# Reading the interface between a nanobody and human KIAA0992

The target is a domain of human KIAA0992, also known as palladin, a protein associated with the actin cytoskeleton.

Target sequence: GSSGSSGFRPHFLQAPGDLTVQEGKLCRMDCKVSGLPTPDLSWQLDGKPVRPDSAHKMLVRENGVHSLIIEPVTSRDAGIYTCIATNRAGQNSFSLELVVAAKESGPSSG

The site lies mostly near the start of this chain. It comprises the loop residues G7, F8, R9, P10 and L36 and the strand residues H11, F12, L13, Q14, S34 and N92.

The binder is a 114-residue nanobody (VHH) with three variable loops, CDR1 to CDR3, numbered sequentially rather than by an antibody scheme.

Starting design: QVQLQESGGGLVQAGGSLRLSCAASGSVTSSDVMGWYRQAPGKQREFVAISVEEYAYYAGSVKGRFTISRDNAKNTVYLQMNSLEPEDTAVYYCNVDTEIRNYWGQGTQVTVSA

Each trial makes one or more swaps in the best design so far and is compared with it. Both the complexes and the binding outcomes come from computer models, and nothing here is measured.

## 1. What does E54V do?

The binder's E54, in CDR2, only grazes the target's S5 and S6.

Prediction: Affinity is much lower, and the starting design stays. V54 makes no lasting contact with the target. Losing so faint a touch does not explain a drop this large.

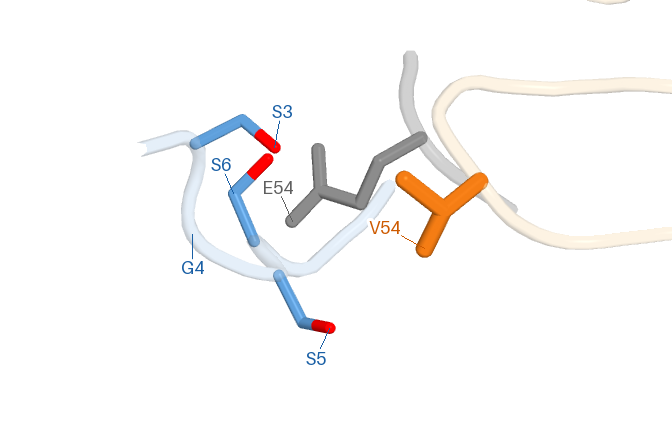
E54V near target S3, G4, S5 and S6, with the old side chain gray, the new one orange and the target's residues blue. Each close-up shows one of several predicted models, with close polar atoms joined by dashes; the text follows the consensus of the predictions, so the two can differ.

## 2. How does V33L fare?

In CDR1, the binder's V33 rests against the target's H11. Leucine is one carbon larger and branches farther from the backbone.

Prediction: The swap gives much lower affinity and is dropped. The binder has no reliable modeled position. Since both residues are hydrophobic, shape is the likelier problem.

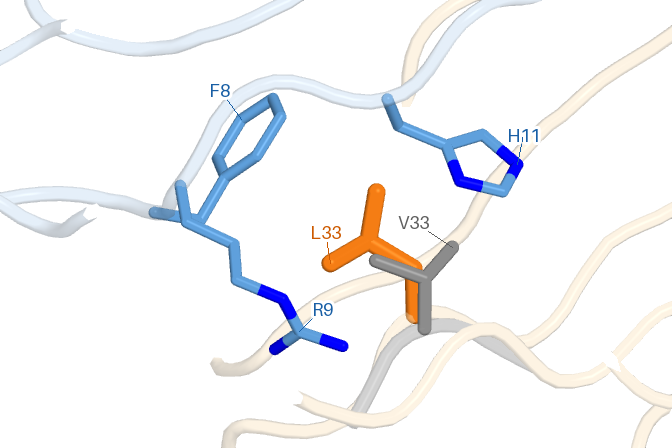
V33L with target F8, R9 and H11.

## 3. What about V33N?

The same binder valine, lying on the target's H11, becomes a polar asparagine.

Prediction: Affinity is far lower, so V33 remains. The complex is again uncertain. Asparagine lacks both valine's nonpolar surface and its branch next to the backbone, and either could matter.

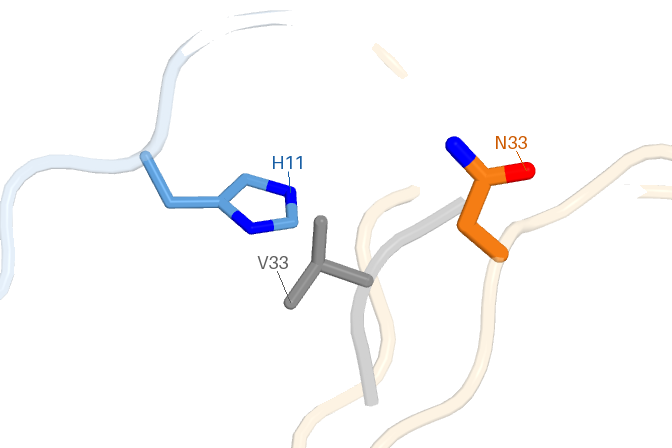
V33N beside target H11.

## 4. What comes of D32G, T98N and N102Y?

The binder's D32, in CDR1, has no steady contact. In CDR3, T98 forms a backbone hydrogen bond with the target's R9, and N102 brushes H11.

Prediction: Together they leave affinity much lower, and all are discarded. No dependable binding arrangement emerges. Glycine may loosen CDR1 or tyrosine may crowd H11, but the effects cannot be separated.

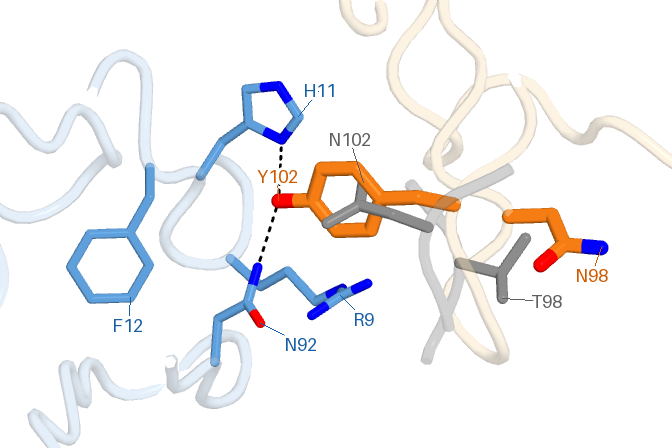
N102Y and T98N with target R9, H11, F12 and N92.

## 5. What happens with Y55M?

The binder's Y55, in CDR2, lies against the target's G7, F8 and L36.

Prediction: Methionine gives far lower affinity, so tyrosine stays. The binder's placement becomes doubtful. A broad, rigid ring probably covers this patch in a way that a slim, flexible chain cannot.

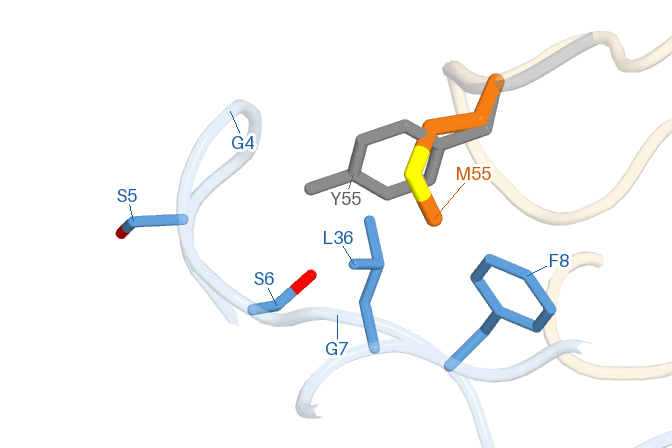
Y55M, overlaid on the earlier design's pose, with target G4, S5, S6, G7, F8 and L36.

## 6. How does V52M compare?

The binder's V52, also in CDR2, presses on the ring of the target's F8.

Prediction: Affinity is much lower, and the swap is set aside. The model offers no trustworthy complex. Methionine's longer chain may not fit beside F8.

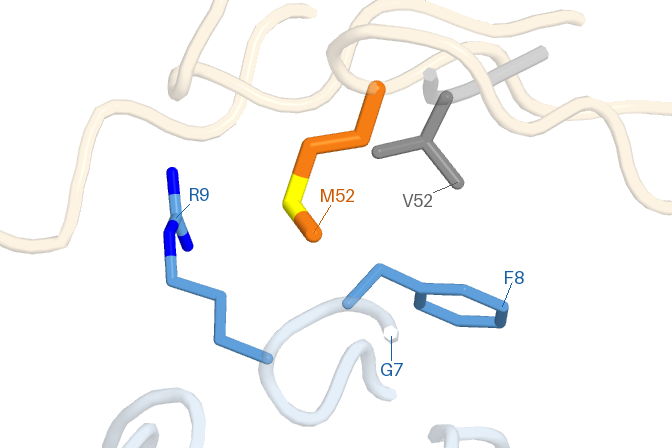
V52M with target G7, F8 and R9.

## 7. What do E54F, N95G and T98S do together?

The binder's E54 skims the target's S5 and S6. In CDR3, N95 just reaches H11, and T98 has its backbone hydrogen bond with R9.

Prediction: This variant has far lower affinity, leaving the starting design in place. How it would sit is unclear. Replacing E54 with a hydrophobic residue again accompanies a loss, though the CDR3 swaps could also be responsible.

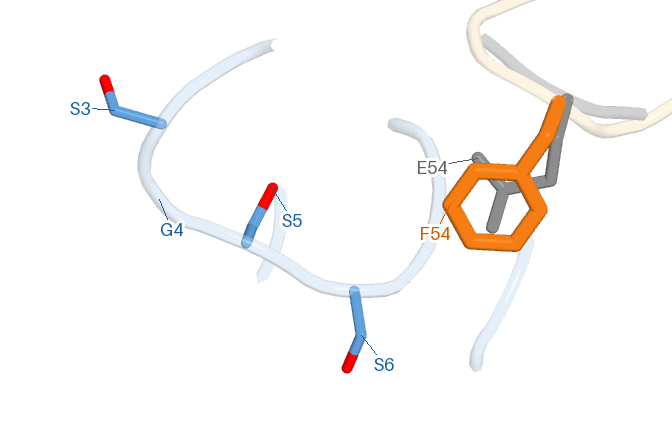
E54F near target S3, G4, S5 and S6.

## 8. What follows from V52A, Y57I and I100G?

The binder's V52 and Y57, both in CDR2, flank the target's F8. I100, in CDR3, has no persistent contact. All three side chains shrink.

Prediction: Affinity is higher, and this becomes the best design so far. A52 and I57 still touch F8, the binder's E53 joins them, and G100 grazes the target's N92. Meanwhile D97 and T98 lose their backbone hydrogen bonds with R9, and D97 loses its salt bridge to it. Smaller side chains may let CDR2 settle around F8, but no single swap can take the credit.

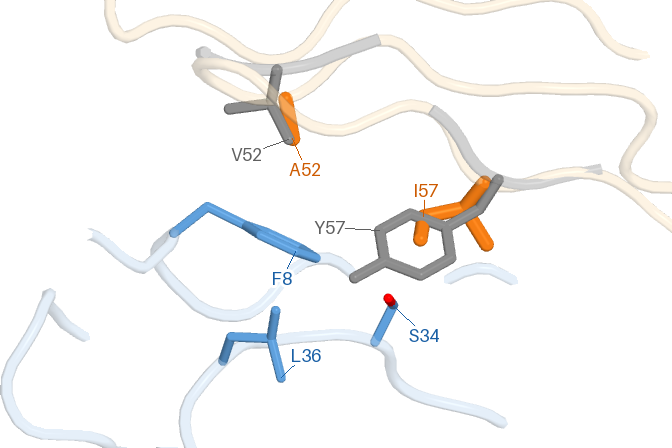
Y57I and V52A with target F8, S34 and L36.

## 9. What is the effect of D32Q?

In the design from trial 8, the binder's D32 forms a salt bridge with the target's R9. Glutamine is longer and uncharged.

Prediction: Affinity comes out much lower, so D32 is kept. The binder finds no convincing position. Losing the negative charge opposite the arginine is a plausible cause.

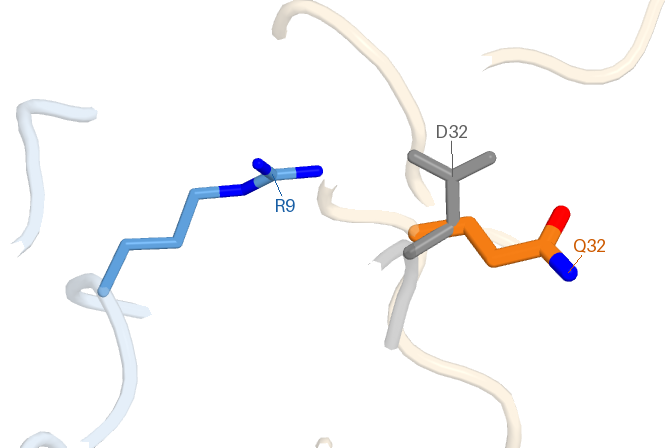
D32Q, overlaid on the earlier design's pose, beside target R9.

## 10. How does V33I fare?

The binder's V33 lies on the target's H11. Isoleucine adds a carbon and, like valine, is beta-branched, forking right next to the backbone.

Prediction: Higher affinity makes this the best design so far. I33 touches both R9 and H11, and the binder's D97 regains its salt bridge and backbone hydrogen bond with R9. The extra carbon probably fills space beside the arginine while preserving a shape that leucine lacks.

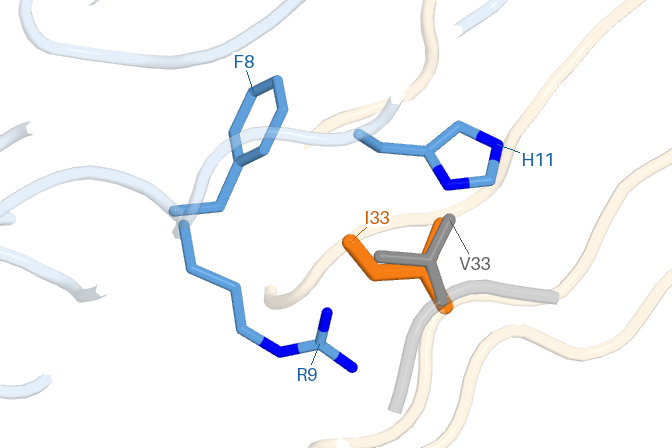
V33I with target F8, R9 and H11.

## 11. What does I57L do?

The binder's I57 sits against the target's F8. Leucine is the same size but differently branched.

Prediction: Affinity is about the same, and I57 stays. L57 also contacts F8, which suggests that branching matters little here.

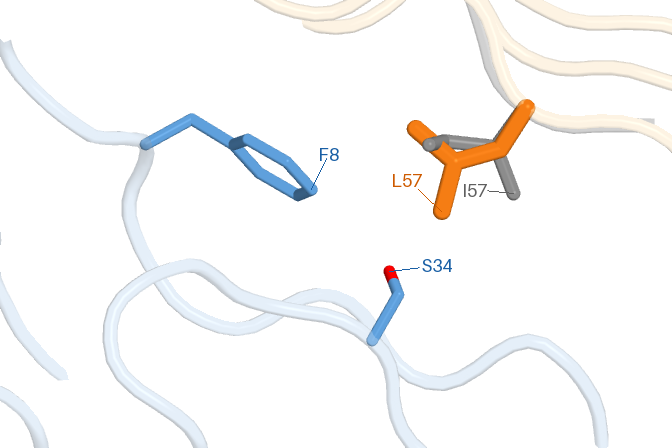
I57L with target F8 and S34.

## 12. What happens with I33E?

The binder's I33 contacts the target's R9 and H11. Glutamate brings a negative charge to this spot.

Prediction: Affinity is far lower, and isoleucine is retained. No credible complex forms in the model. Despite the nearby arginine, a charge is probably costly to bury here, especially close to the binder's acidic D32 and D97.

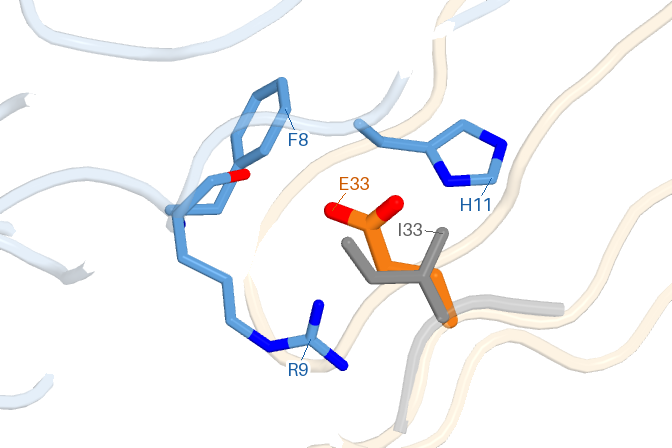
I33E, overlaid on the earlier design's pose, with target F8, R9 and H11.

## 13. What comes of A52Y, D97M and E99Y?

The binder's A52 touches the target's F8. In CDR3, D97 makes a salt bridge and a backbone hydrogen bond with R9, lies against H11, and hydrogen-bonds to H11 and N92. E99 only brushes R9.

Prediction: The trio gives much lower affinity and is not kept. The binding arrangement is uncertain. Dismantling D97's polar network and crowding F8 are both plausible causes, though neither is isolated.

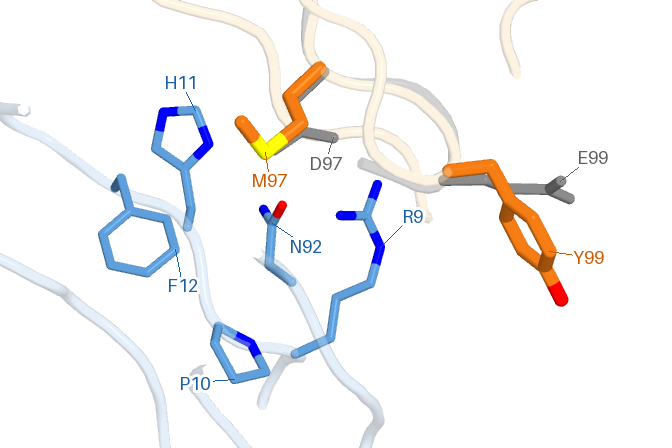
D97M and E99Y, overlaid on the earlier design's pose, with target R9, P10, H11, F12 and N92.

## 14. How do I33T, N95L and T98L compare?

The binder's I33 rests on the target's R9 and H11, while N95 grazes H11 and T98 grazes R9.

Prediction: Affinity is lower, so the design from trial 10 stands. T33 keeps only H11, L95 now leans on H11, and L98 has no steady contact. The binder's framework Y37 gains hydrogen bonds to the backbone of F12 and L13, but E53 leaves F8 and D97 loses its backbone bond with R9. A looser hold on F8 and R9 may outweigh the gains, though the blame cannot be assigned to one swap.

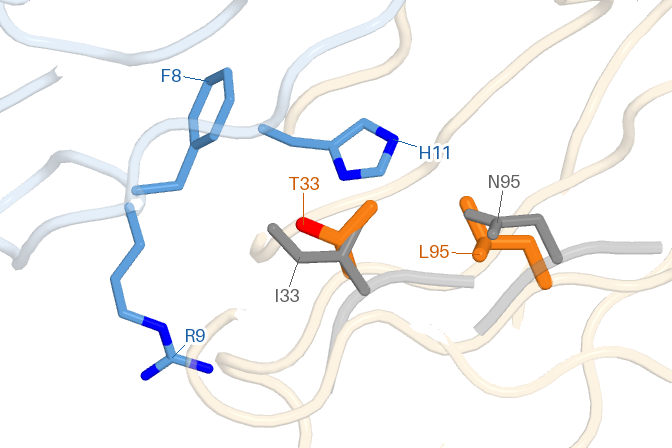
I33T and N95L with target F8, R9 and H11.

## 15. What is the effect of I50L?

The binder's I50, in CDR2, spans the target's H11 and L13.

Prediction: Affinity is essentially unchanged, and I50 stays. L50 touches H11 but no longer L13. The binder's Y37 and F47 also cover L13, which may make that contact dispensable.

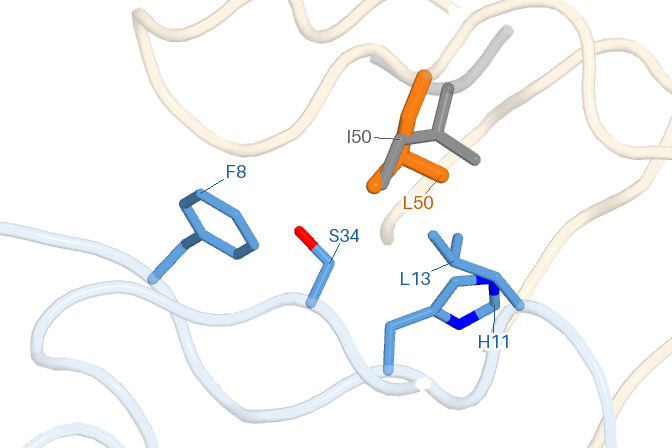
I50L with target F8, H11, L13 and S34.

## 16. What about A52L?

The binder's A52 meets the target's F8 with a single methyl group. Leucine adds three carbons.

Prediction: Much lower affinity keeps alanine in place. The binder cannot be positioned with confidence. As with methionine, the side chain is probably too large for the space.

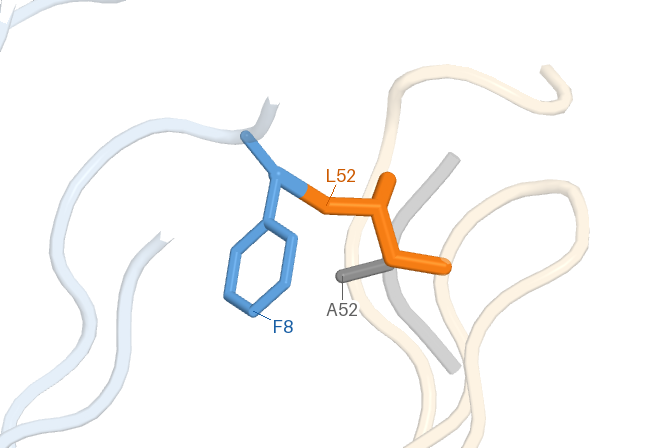
A52L beside target F8.

## What does this target want from a binder?

The best design overall comes from trial 10 and carries V33I, V52A, Y57I and I100G. Its predicted affinity is much higher than the starting design's, and its interface is modeled with confidence.

Final design: QVQLQESGGGLVQAGGSLRLSCAASGSVTSSDIMGWYRQAPGKQREFVAISAEEYAIYAGSVKGRFTISRDNAKNTVYLQMNSLEPEDTAVYYCNVDTEGRNYWGQGTQVTVSA

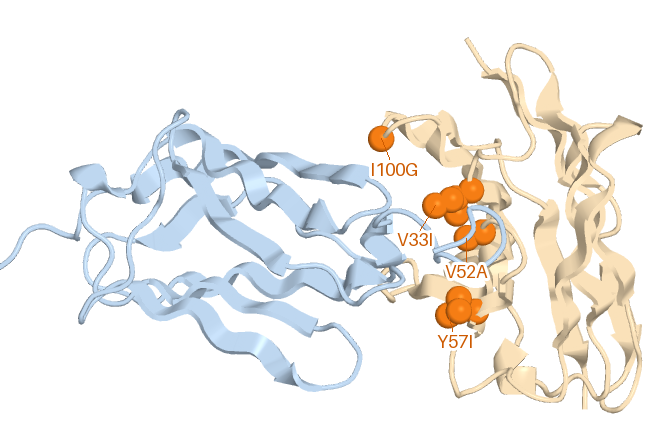
The whole final complex, with the target pale blue, the binder pale orange and the side chains that differ from the start as orange spheres.

Around the target's F8, the predictions favor close packing by CDR2: a small residue at binder position 52, tyrosine at 55, and isoleucine or leucine at 57, with E53 alongside.

At the target's R9 and H11, they favor a hydrophobic, beta-branched residue at binder position 33, with isoleucine ahead of valine. The binder's D97 supplies the polar network to R9, H11 and N92, although it is never swapped alone. Isoleucine or leucine at 50 covers H11, the framework's Y37 hydrogen-bonds to it, and Y37 and F47 cover L13.

The predictions argue against bulk at binder position 52, methionine at 55, and leucine, asparagine or glutamate at 33. They also favor keeping the acidic D32 and E54, even though neither is among the main contacts of the final interface.